Mutating a minibinder against an Actinotalea cupin

An aspartate flanked by leucines puts a negative charge in the middle of a largely nonpolar site on the target, a cupin domain-containing protein from Actinotalea sp. The design facing it is a minibinder of 63 residues. All structures here, and all verdicts on binding, come from computation and not from experiment.

Target sequence: MRAFTIPSSPDQDSDSSGVTLDLLPGAMGASNVNVTHIAAGGTLGTHAPHHRQVFAVVSGRGRIQLVGGESYEIEAGMLVLWEAGEVHQTWATTEMTVVVMENLGVLDFAGRFPEIDLGATVGVADG

Starting binder sequence: MSDIRIYLSRFDDDDDPDIERAAIVIVRRDDDGSVEVLSDEIYRLRRGDDDALRRHIRRALRQ

Predicted starting complex, target first:
Amino acid sequence: MRAFTIPSSPDQDSDSSGVTLDLLPGAMGASNVNVTHIAAGGTLGTHAPHHRQVFAVVSGRGRIQLVGGESYEIEAGMLVLWEAGEVHQTWATTEMTVVVMENLGVLDFAGRFPEIDLGATVGVADG
Amino acid sequence: MSDIRIYLSRFDDDDDPDIERAAIVIVRRDDDGSVEVLSDEIYRLRRGDDDALRRHIRRALRQ
């Protein structure tokens, strides 16, 4: 489980105003992309992805947890990378909308996605 | 005022190296945090055909 900041910039189309471009990782191989809406107080029950999965938060706030691990807050502008076989659960604190990308091959971050160290700042927080 | 966001991922076509696929998800986020999905599609494009990519985006934004 790793988390990243989604790179974001104003859209450069001359016909656009107030439009933002958010990047997702590029990939080799087949990919699926879906939008998931989770009601406030809702959960995506404990499961493990069969393939590497990108979980990009569009709007709202929630929490993520690996089974046997600590929970972490997530919010709009963050992207979570789940590795295949990672058993985890997600909860929505507010209504939360996410873009989910599943990839059968290799994800390409190309050094363009700043990593968020979820563990380093709370590694000593026992509570 | 609403905020429009384009989520873009590009990946290779499995069969044809001259073809690129683009996943384009466009949403409107309102000030209250609600989200409307304007587009949620994967397009096949000639690699490097940015004009085709932009046409798909513009069409989706008119909805």
């Amino acid at each position: 489980m790793r988390a990243f900041t989604i790179p974001s910039s104003p859209d450069q189309d001359s016909d656009s105003s107030g439009v933002t471009l958010d990047l997702l990782p590029g990939a080799m191989g087949a990919s699926n992309v879906n939008v998931t809406h989770i009601a406030a107080g809702g959960t995506l029950g404990t499961h493990a992805p069969h393939h590497r999965q990108v979980f990009a938060v569009v709007s709202g706030r929630g929490r993520i947890q690996l089974v046997g691990g600590e929970s972490y807050e997530i919010e709009a502008g963050m992207l979570v990378l789940w590795e295949a076989g990672e058993v985890h659960q997600t909860w929505a604190t507010t209504e939360m909308t996410v873009v989910v990308m599943e990839n059968l091959g290799v994800l390409d971050f190309a050094g363009r996605f700043p990593e968020i160290d979820l563990g380093a700042t709370v590694g000593v927080a026992d509570g | 005022m609403s905020d429009i966001r384009i989520y873009l991922s590009r990946f290779d076509d499995d069969d044809d190296p001259d073809i690129e696929r683009a996943a384009i998800v466009i949403v409107r986020r309102d000030d209250d945090g609600s989200v409307e999905v304007l587009s949620d599609e994967i397009y096949r494009l000639r690699r490097g055909d940015d004009d085709a990519l932009r046409r798909h985006i513009r069409r989706a934004l008119r909805q």

That aspartate is target Asp22. The binder's first strand runs alongside it, with residues 4 to 12 making backbone hydrogen bonds to target Thr20, Asp22, Leu24 and Ala27. The second and third strands cover a patch that includes target Val33, Val35, Val58 and Val99, while Arg54 and Arg58 on the binder's helix pair with target Asp11 and Asp13. This design is the first running best.

Round 1. Arg5Gln, in the binder's first strand, is predicted to be harmful. The arginine forms a salt bridge with target Asp22, hydrogen bonds to target Ser8 and lies against target Thr20. Glutamine manages only a hydrogen bond to Asp22, which suggests that a shorter, uncharged side chain is a poor substitute beside this carboxylate.

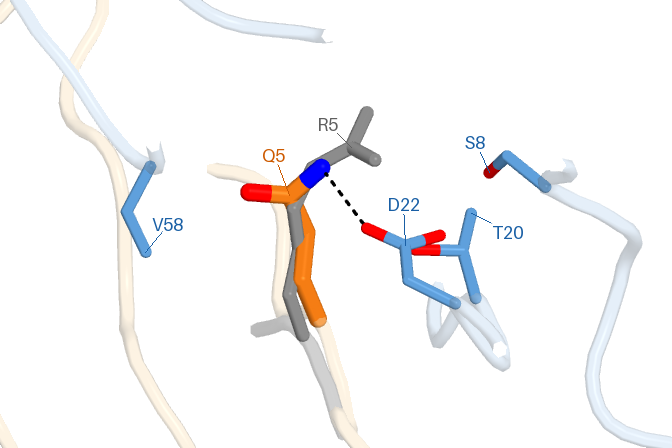
Arg5Gln is shown with the old side chain in gray, the new one in orange, and target Ser8, Thr20, Asp22 and Val58 in blue. These views use one predicted model apiece and draw its polar contacts as dashes; only those that persist from model to model count as bonds in the text.

Round 2. Tyr7Phe, further along the strand, is predicted to be neutral and is not kept. The ring still rests on target Asp22, Leu24, Val58 and Val99, but its hydrogen bond to Asp22 goes with the hydroxyl. Binder Arg10 and Ala23 also lose their contacts with target Ala27 and Val33, respectively. The hydroxyl appears dispensable.

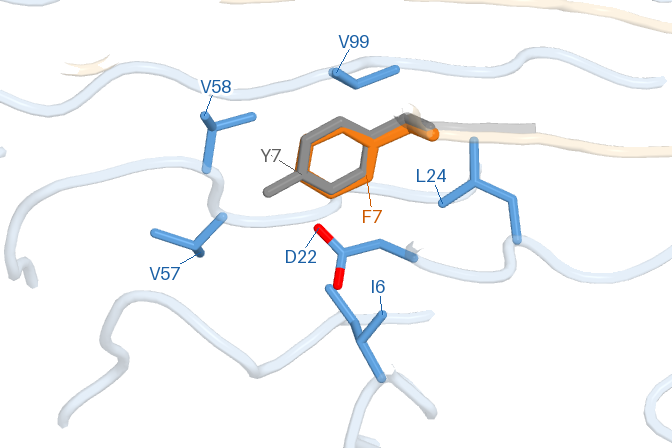
Tyr7Phe is shown among target Asp22, Leu24, Val58 and Val99.

Round 3. With Ser9Asn in the first strand, the design underperforms the running best in silico. Both side chains touch target Leu24 and Met101 and hydrogen bond to the backbone of target Pro25, and the variant even adds contacts elsewhere. The contacts do not explain the decline.

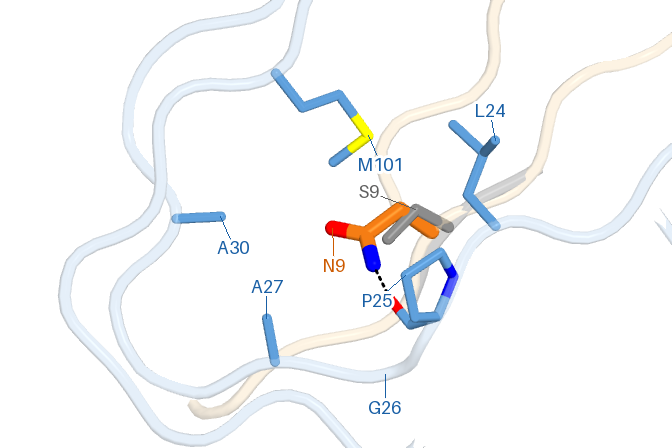
Ser9Asn appears beside target Leu24, Pro25 and Met101.

Round 4. Tyr7Phe returns together with Ile42Arg in the third strand, and the pair is predicted to be deleterious. Binder Ile42 only grazes target Ser31 and Val33, whereas arginine leans on Val33 and hydrogen bonds to its backbone. Binder Phe7 lacks the hydrogen bond to target Asp22 and this time also loses target Val99. Since Tyr7Phe alone is neutral, the cost probably comes from the arginine or from the combination.

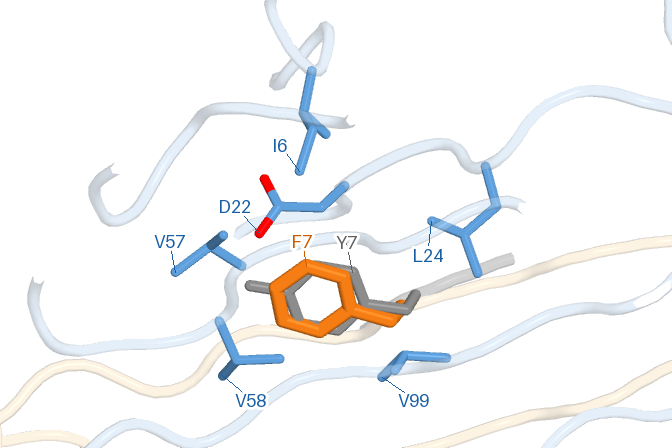
Tyr7Phe, one mutation of the pair, is drawn with target Asp22, Leu24, Val58 and Val99.

Round 5. Arg10Tyr, in the first strand, is predicted to be harmless but brings no gain, so the starting design stands. Either residue meets the target through a backbone hydrogen bond to Ala27. A contact made by the main chain plausibly leaves the side chain free to vary.

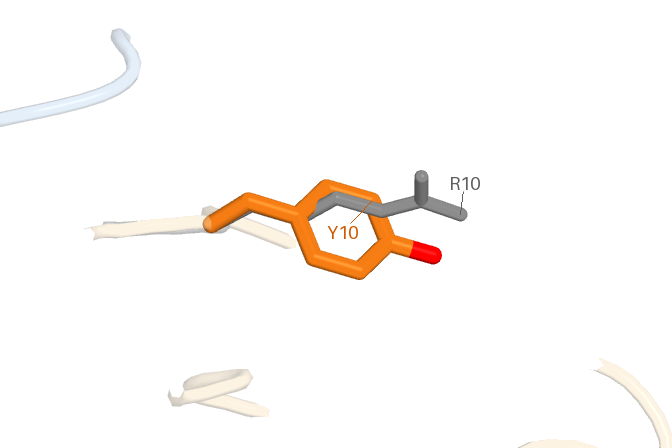
Arg10Tyr is shown with no target residue near enough to draw.

Round 6. Asp12Ala, at the end of the first strand, and Asp40Asn, in the third, are together predicted to be beneficial. The alanine keeps the backbone hydrogen bond to target Ala27 and adds contact with target Met28. The asparagine, like the aspartate before it, only skims the target around Val33 and Val35, and binder Val25 loses touch with target Val99. Both mutations remove a negative charge, which may suit an acidic target, but neither can be credited alone. Both are carried forward in the new running best.

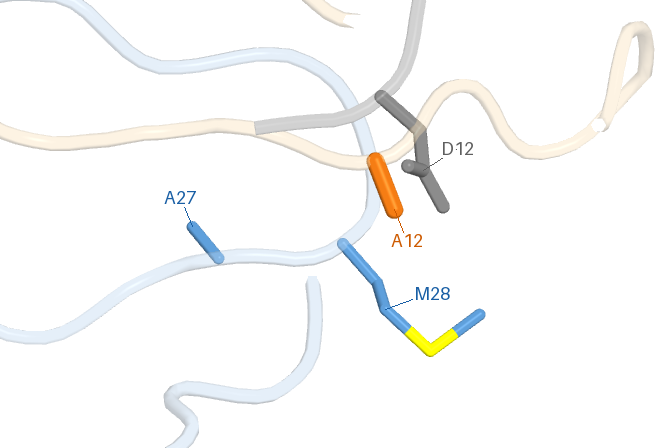
Asp12Ala is shown next to target Ala27 and Met28.

Round 7. Combining Ala12Phe with Arg29Lys, in the second strand, is predicted to be neutral, and neither is kept. Phenylalanine retains the contacts with target Ala27 and Met28 and adds a backbone hydrogen bond to target Gly29. Lysine preserves the hydrogen bond to the backbone of target Val58, while its packing shifts from that residue to target Ser59. One long, basic side chain seems able to stand in for the other.

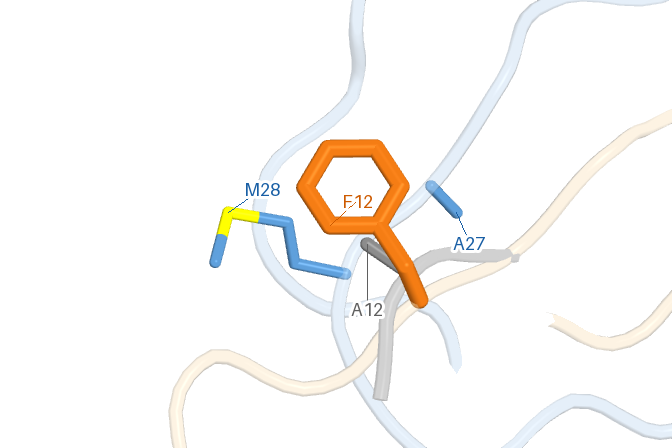
Ala12Phe appears with target Ala27 and Met28.

Round 8. Ile6Ala, in the binder's first strand, underperforms in silico. The backbone hydrogen bonds to target Thr20 and Asp22 survive, but the packing against target Val19 and Leu21 disappears. A methyl group is probably too small to cover these nonpolar side chains, and new contacts from binder Asp40's replacement, Asn40, and from Leu61 do not make up the difference.

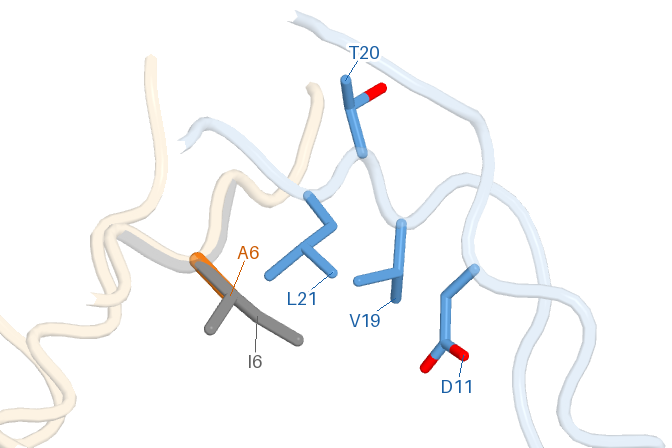
Binder Ile6Ala is drawn with target Asp11, Val19, Thr20 and Leu21.

Round 9. Near the start of the first strand, Ile4Val is predicted to be harmless, leaving the running best unchanged. Valine keeps both the contact with target Val19 and the backbone hydrogen bond to target Thr20, so isoleucine's extra carbon seems to add little.

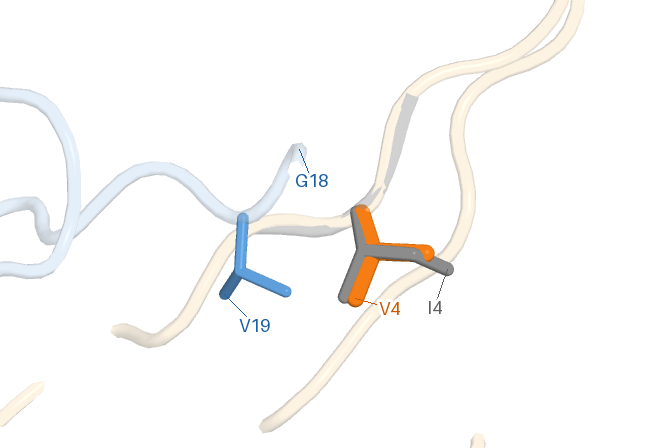
Ile4Val is shown beside target Gly18 and Val19.

Round 10. Ile4Met is predicted to be neutral and is not adopted. The longer, unbranched side chain also lies on target Val19, with the backbone still paired to target Thr20. Taken with the valine result, this suggests that the position accepts a range of nonpolar shapes.

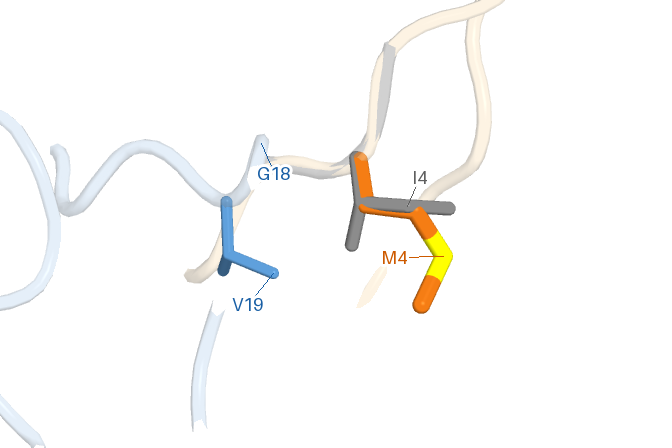
Ile4Met is shown beside target Gly18 and Val19.

Round 11. Asp14Met, in the loop after the first strand, performs on a par with the running best in silico and is set aside. The aspartate hardly reaches target Gly29, whereas methionine settles against it. This added contact at the rim of the site apparently counts for little.

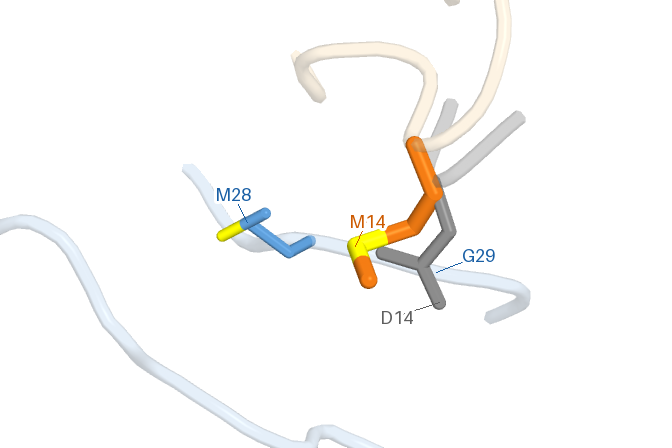
Asp14Met appears near target Met28 and Gly29.

Round 12. Val27Asn, in the second strand, is predicted to be severely deleterious. The valine makes only glancing contact with target Val58, and the variant cannot be placed reliably on the target, so its contacts are unknown. Valine favors strands and nonpolar surroundings far more than asparagine does, so the mutation may disturb the binder's own sheet, though this is conjecture.

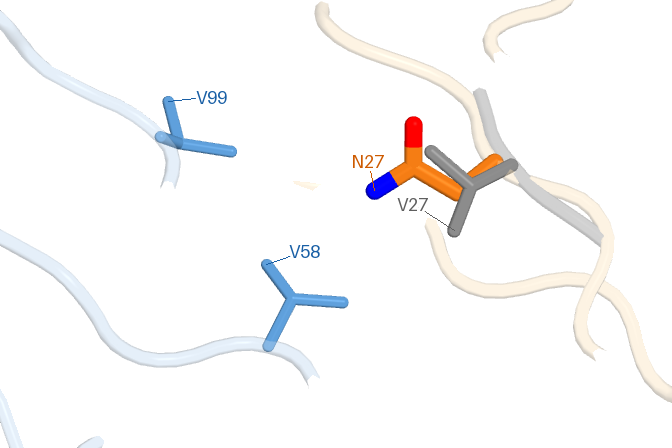
Val27Asn is drawn with target Val58 and Val99.

Round 13. A design carrying Ile6Phe in the first strand and Val37Leu in the third underperforms by a wide margin in silico. Phenylalanine keeps the backbone pairing and touches target Thr20 as well as Val19 and Leu21. Leucine sits on target Val35, as the valine does. No lost contact accounts for the drop. Added bulk may fit poorly at either position, but the effects cannot be separated.

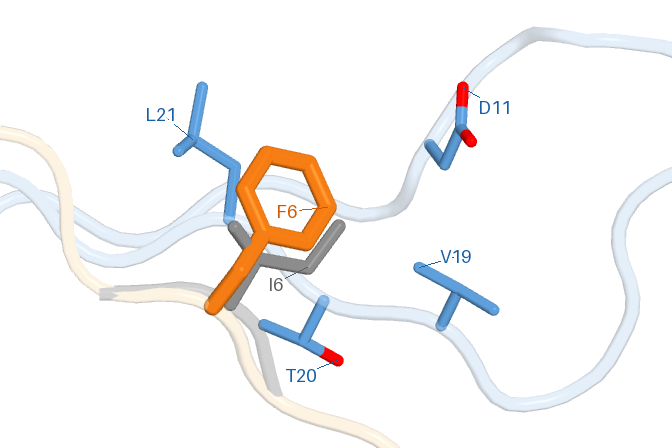
Binder Ile6Phe is shown among target Asp11, Val19, Thr20 and Leu21.

Round 14. Asp14Tyr is predicted to be neutral, and the running best keeps its aspartate. Tyrosine lies against target Met28 and Gly29, where the aspartate merely brushes the glycine. As with methionine, more contact from this binder loop brings no computed advantage.

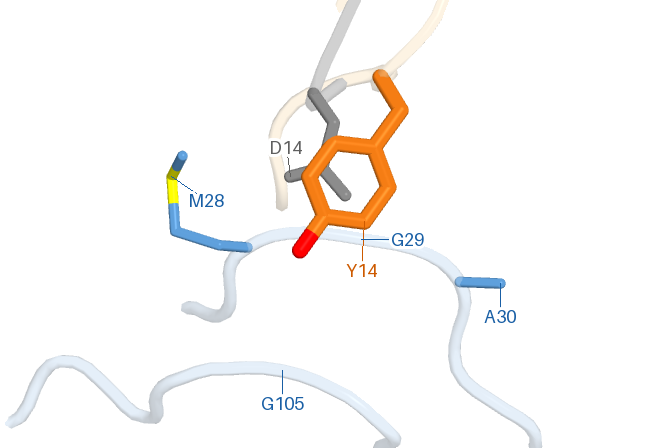
Asp14Tyr appears with target Met28, Gly29, Ala30 and Gly105.

Round 15. The charge reversal Arg5Glu is predicted to be harmful. Contact with target Thr20 remains, but the salt bridge to target Asp22 gives way to negative charges close together. Elsewhere some contacts form, while binder Arg29 and Val37 lose their packing on target Val58 and Val35, respectively. Glutamine and glutamate both fall short here, which points to the positive charge as the useful feature.

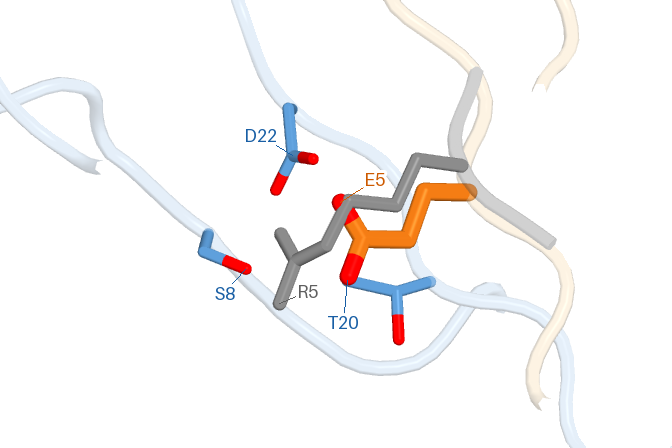
Arg5Glu is shown with target Ser8, Thr20 and Asp22.

Round 16. Arg29His and Asn40His, in the second and third strands, are jointly predicted to be deleterious. Binder His40 engages more closely than the asparagine, hydrogen bonding to the backbone of target Val33 and touching target Asn34 and Val35. Binder His29 contacts target Val58 and Ser59 but lacks the hydrogen bond to the Val58 backbone that arginine and lysine both make. Binder Gly33, Val35 and Val37 also lose contacts, while binder Val25 and Val27 gain some. The sheet may sit less favorably, although neither mutation can be blamed alone.

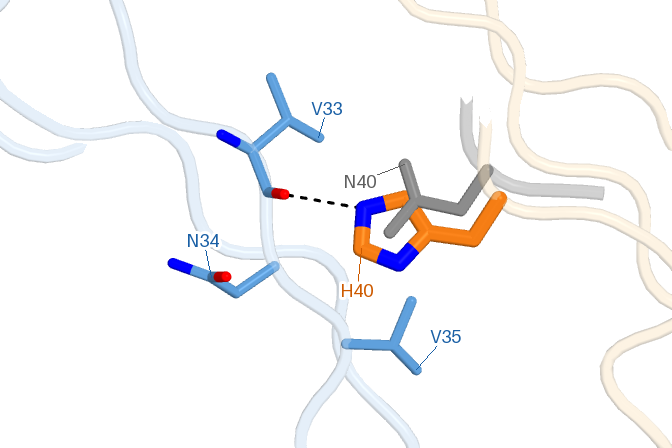
Asn40His is drawn beside target Val33, Asn34 and Val35.

Round 17. Ala12Gly with Asp14Pro, where the first strand turns into the loop, is predicted to be harmless, and neither is carried forward. Glycine holds the backbone hydrogen bond to target Ala27 but gives up target Met28, and proline makes no lasting contact with the target. Packing on Met28 therefore looks optional, which weakens it as an explanation for round 6.

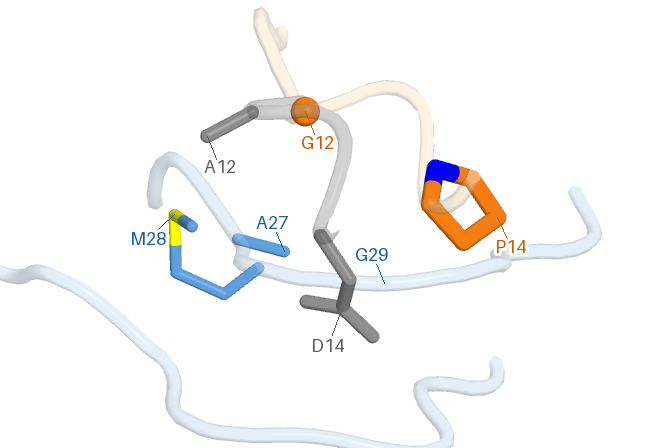
Ala12Gly and Asp14Pro are shown with target Ala27, Met28 and Gly29.

Round 18. Phe11Ile, in the first strand, outperforms the running best in silico and is kept. Isoleucine retains the contacts with target Ala27 and Ser31 and also reaches target Met101. Binder Val25 regains target Val99 and binder Asn40 hydrogen bonds to the backbone of target Val33, though binder Ala23 loses its contact with that valine. The branched, strand-favoring side chain probably fits this corner better than a flat ring.

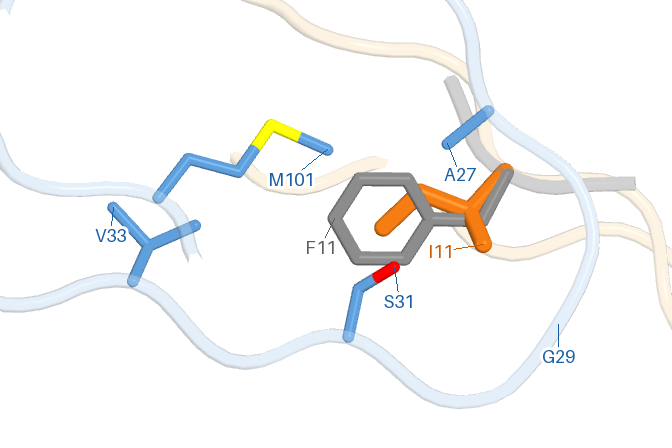
Phe11Ile appears among target Ala27, Gly29, Ser31, Val33 and Met101.

The best design overall carries Phe11Ile, Asp12Ala and Asp40Asn, and it far outperforms the starting design in silico.

Final binder sequence: MSDIRIYLSRIADDDDPDIERAAIVIVRRDDDGSVEVLSNEIYRLRRGDDDALRRHIRRALRQ

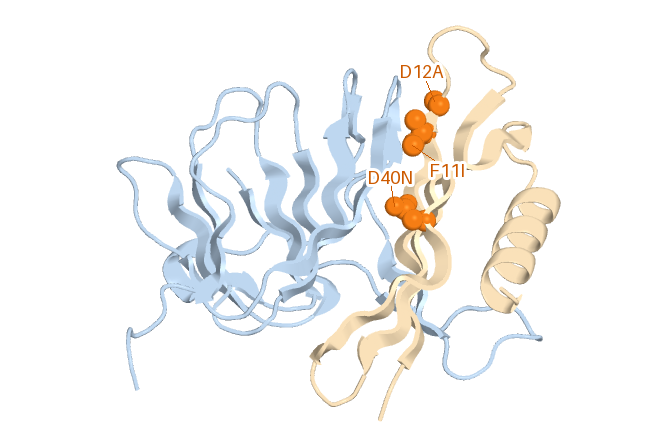
The final complex is shown with the target in pale blue, the binder in pale orange, and the side chains from Phe11Ile, Asp12Ala and Asp40Asn as orange spheres.

Against this target, the predictions favor a binder strand that pairs with the target backbone from Thr20 to Gly29 and presents well-fitted side chains along the way. Binder position 5 does best with arginine opposite target Asp22, and position 6 with isoleucine over target Val19 and Leu21. Position 7 takes an aromatic ring, with or without a hydroxyl, against target Leu24, Val58 and Val99. Serine is preferred to asparagine at position 9, and isoleucine to phenylalanine at position 11, both beside target Met101.

Around that strand, the favored design lays valines on the target's nonpolar patch and reaches the backbone of target Val58 with a long, basic residue at position 29. It has uncharged residues at positions 12 and 40, a benefit seen only as a pair. Its helix arginines meet target Asp11 and Asp13, though their contribution is untested. Binder positions 4, 10 and 14 tolerate the substitutions tried without any predicted gain.

The predictions argue against removing or reversing the charge at binder position 5, shrinking position 6 to alanine and, especially, placing asparagine at position 27. They also strongly disfavor enlarging positions 6 and 37 together, and they advise caution with arginine at position 42 or with histidines at both 29 and 40. Extra contacts alone are a poor guide to predicted binding here, where charge and side-chain fit along the paired strand appear to matter more.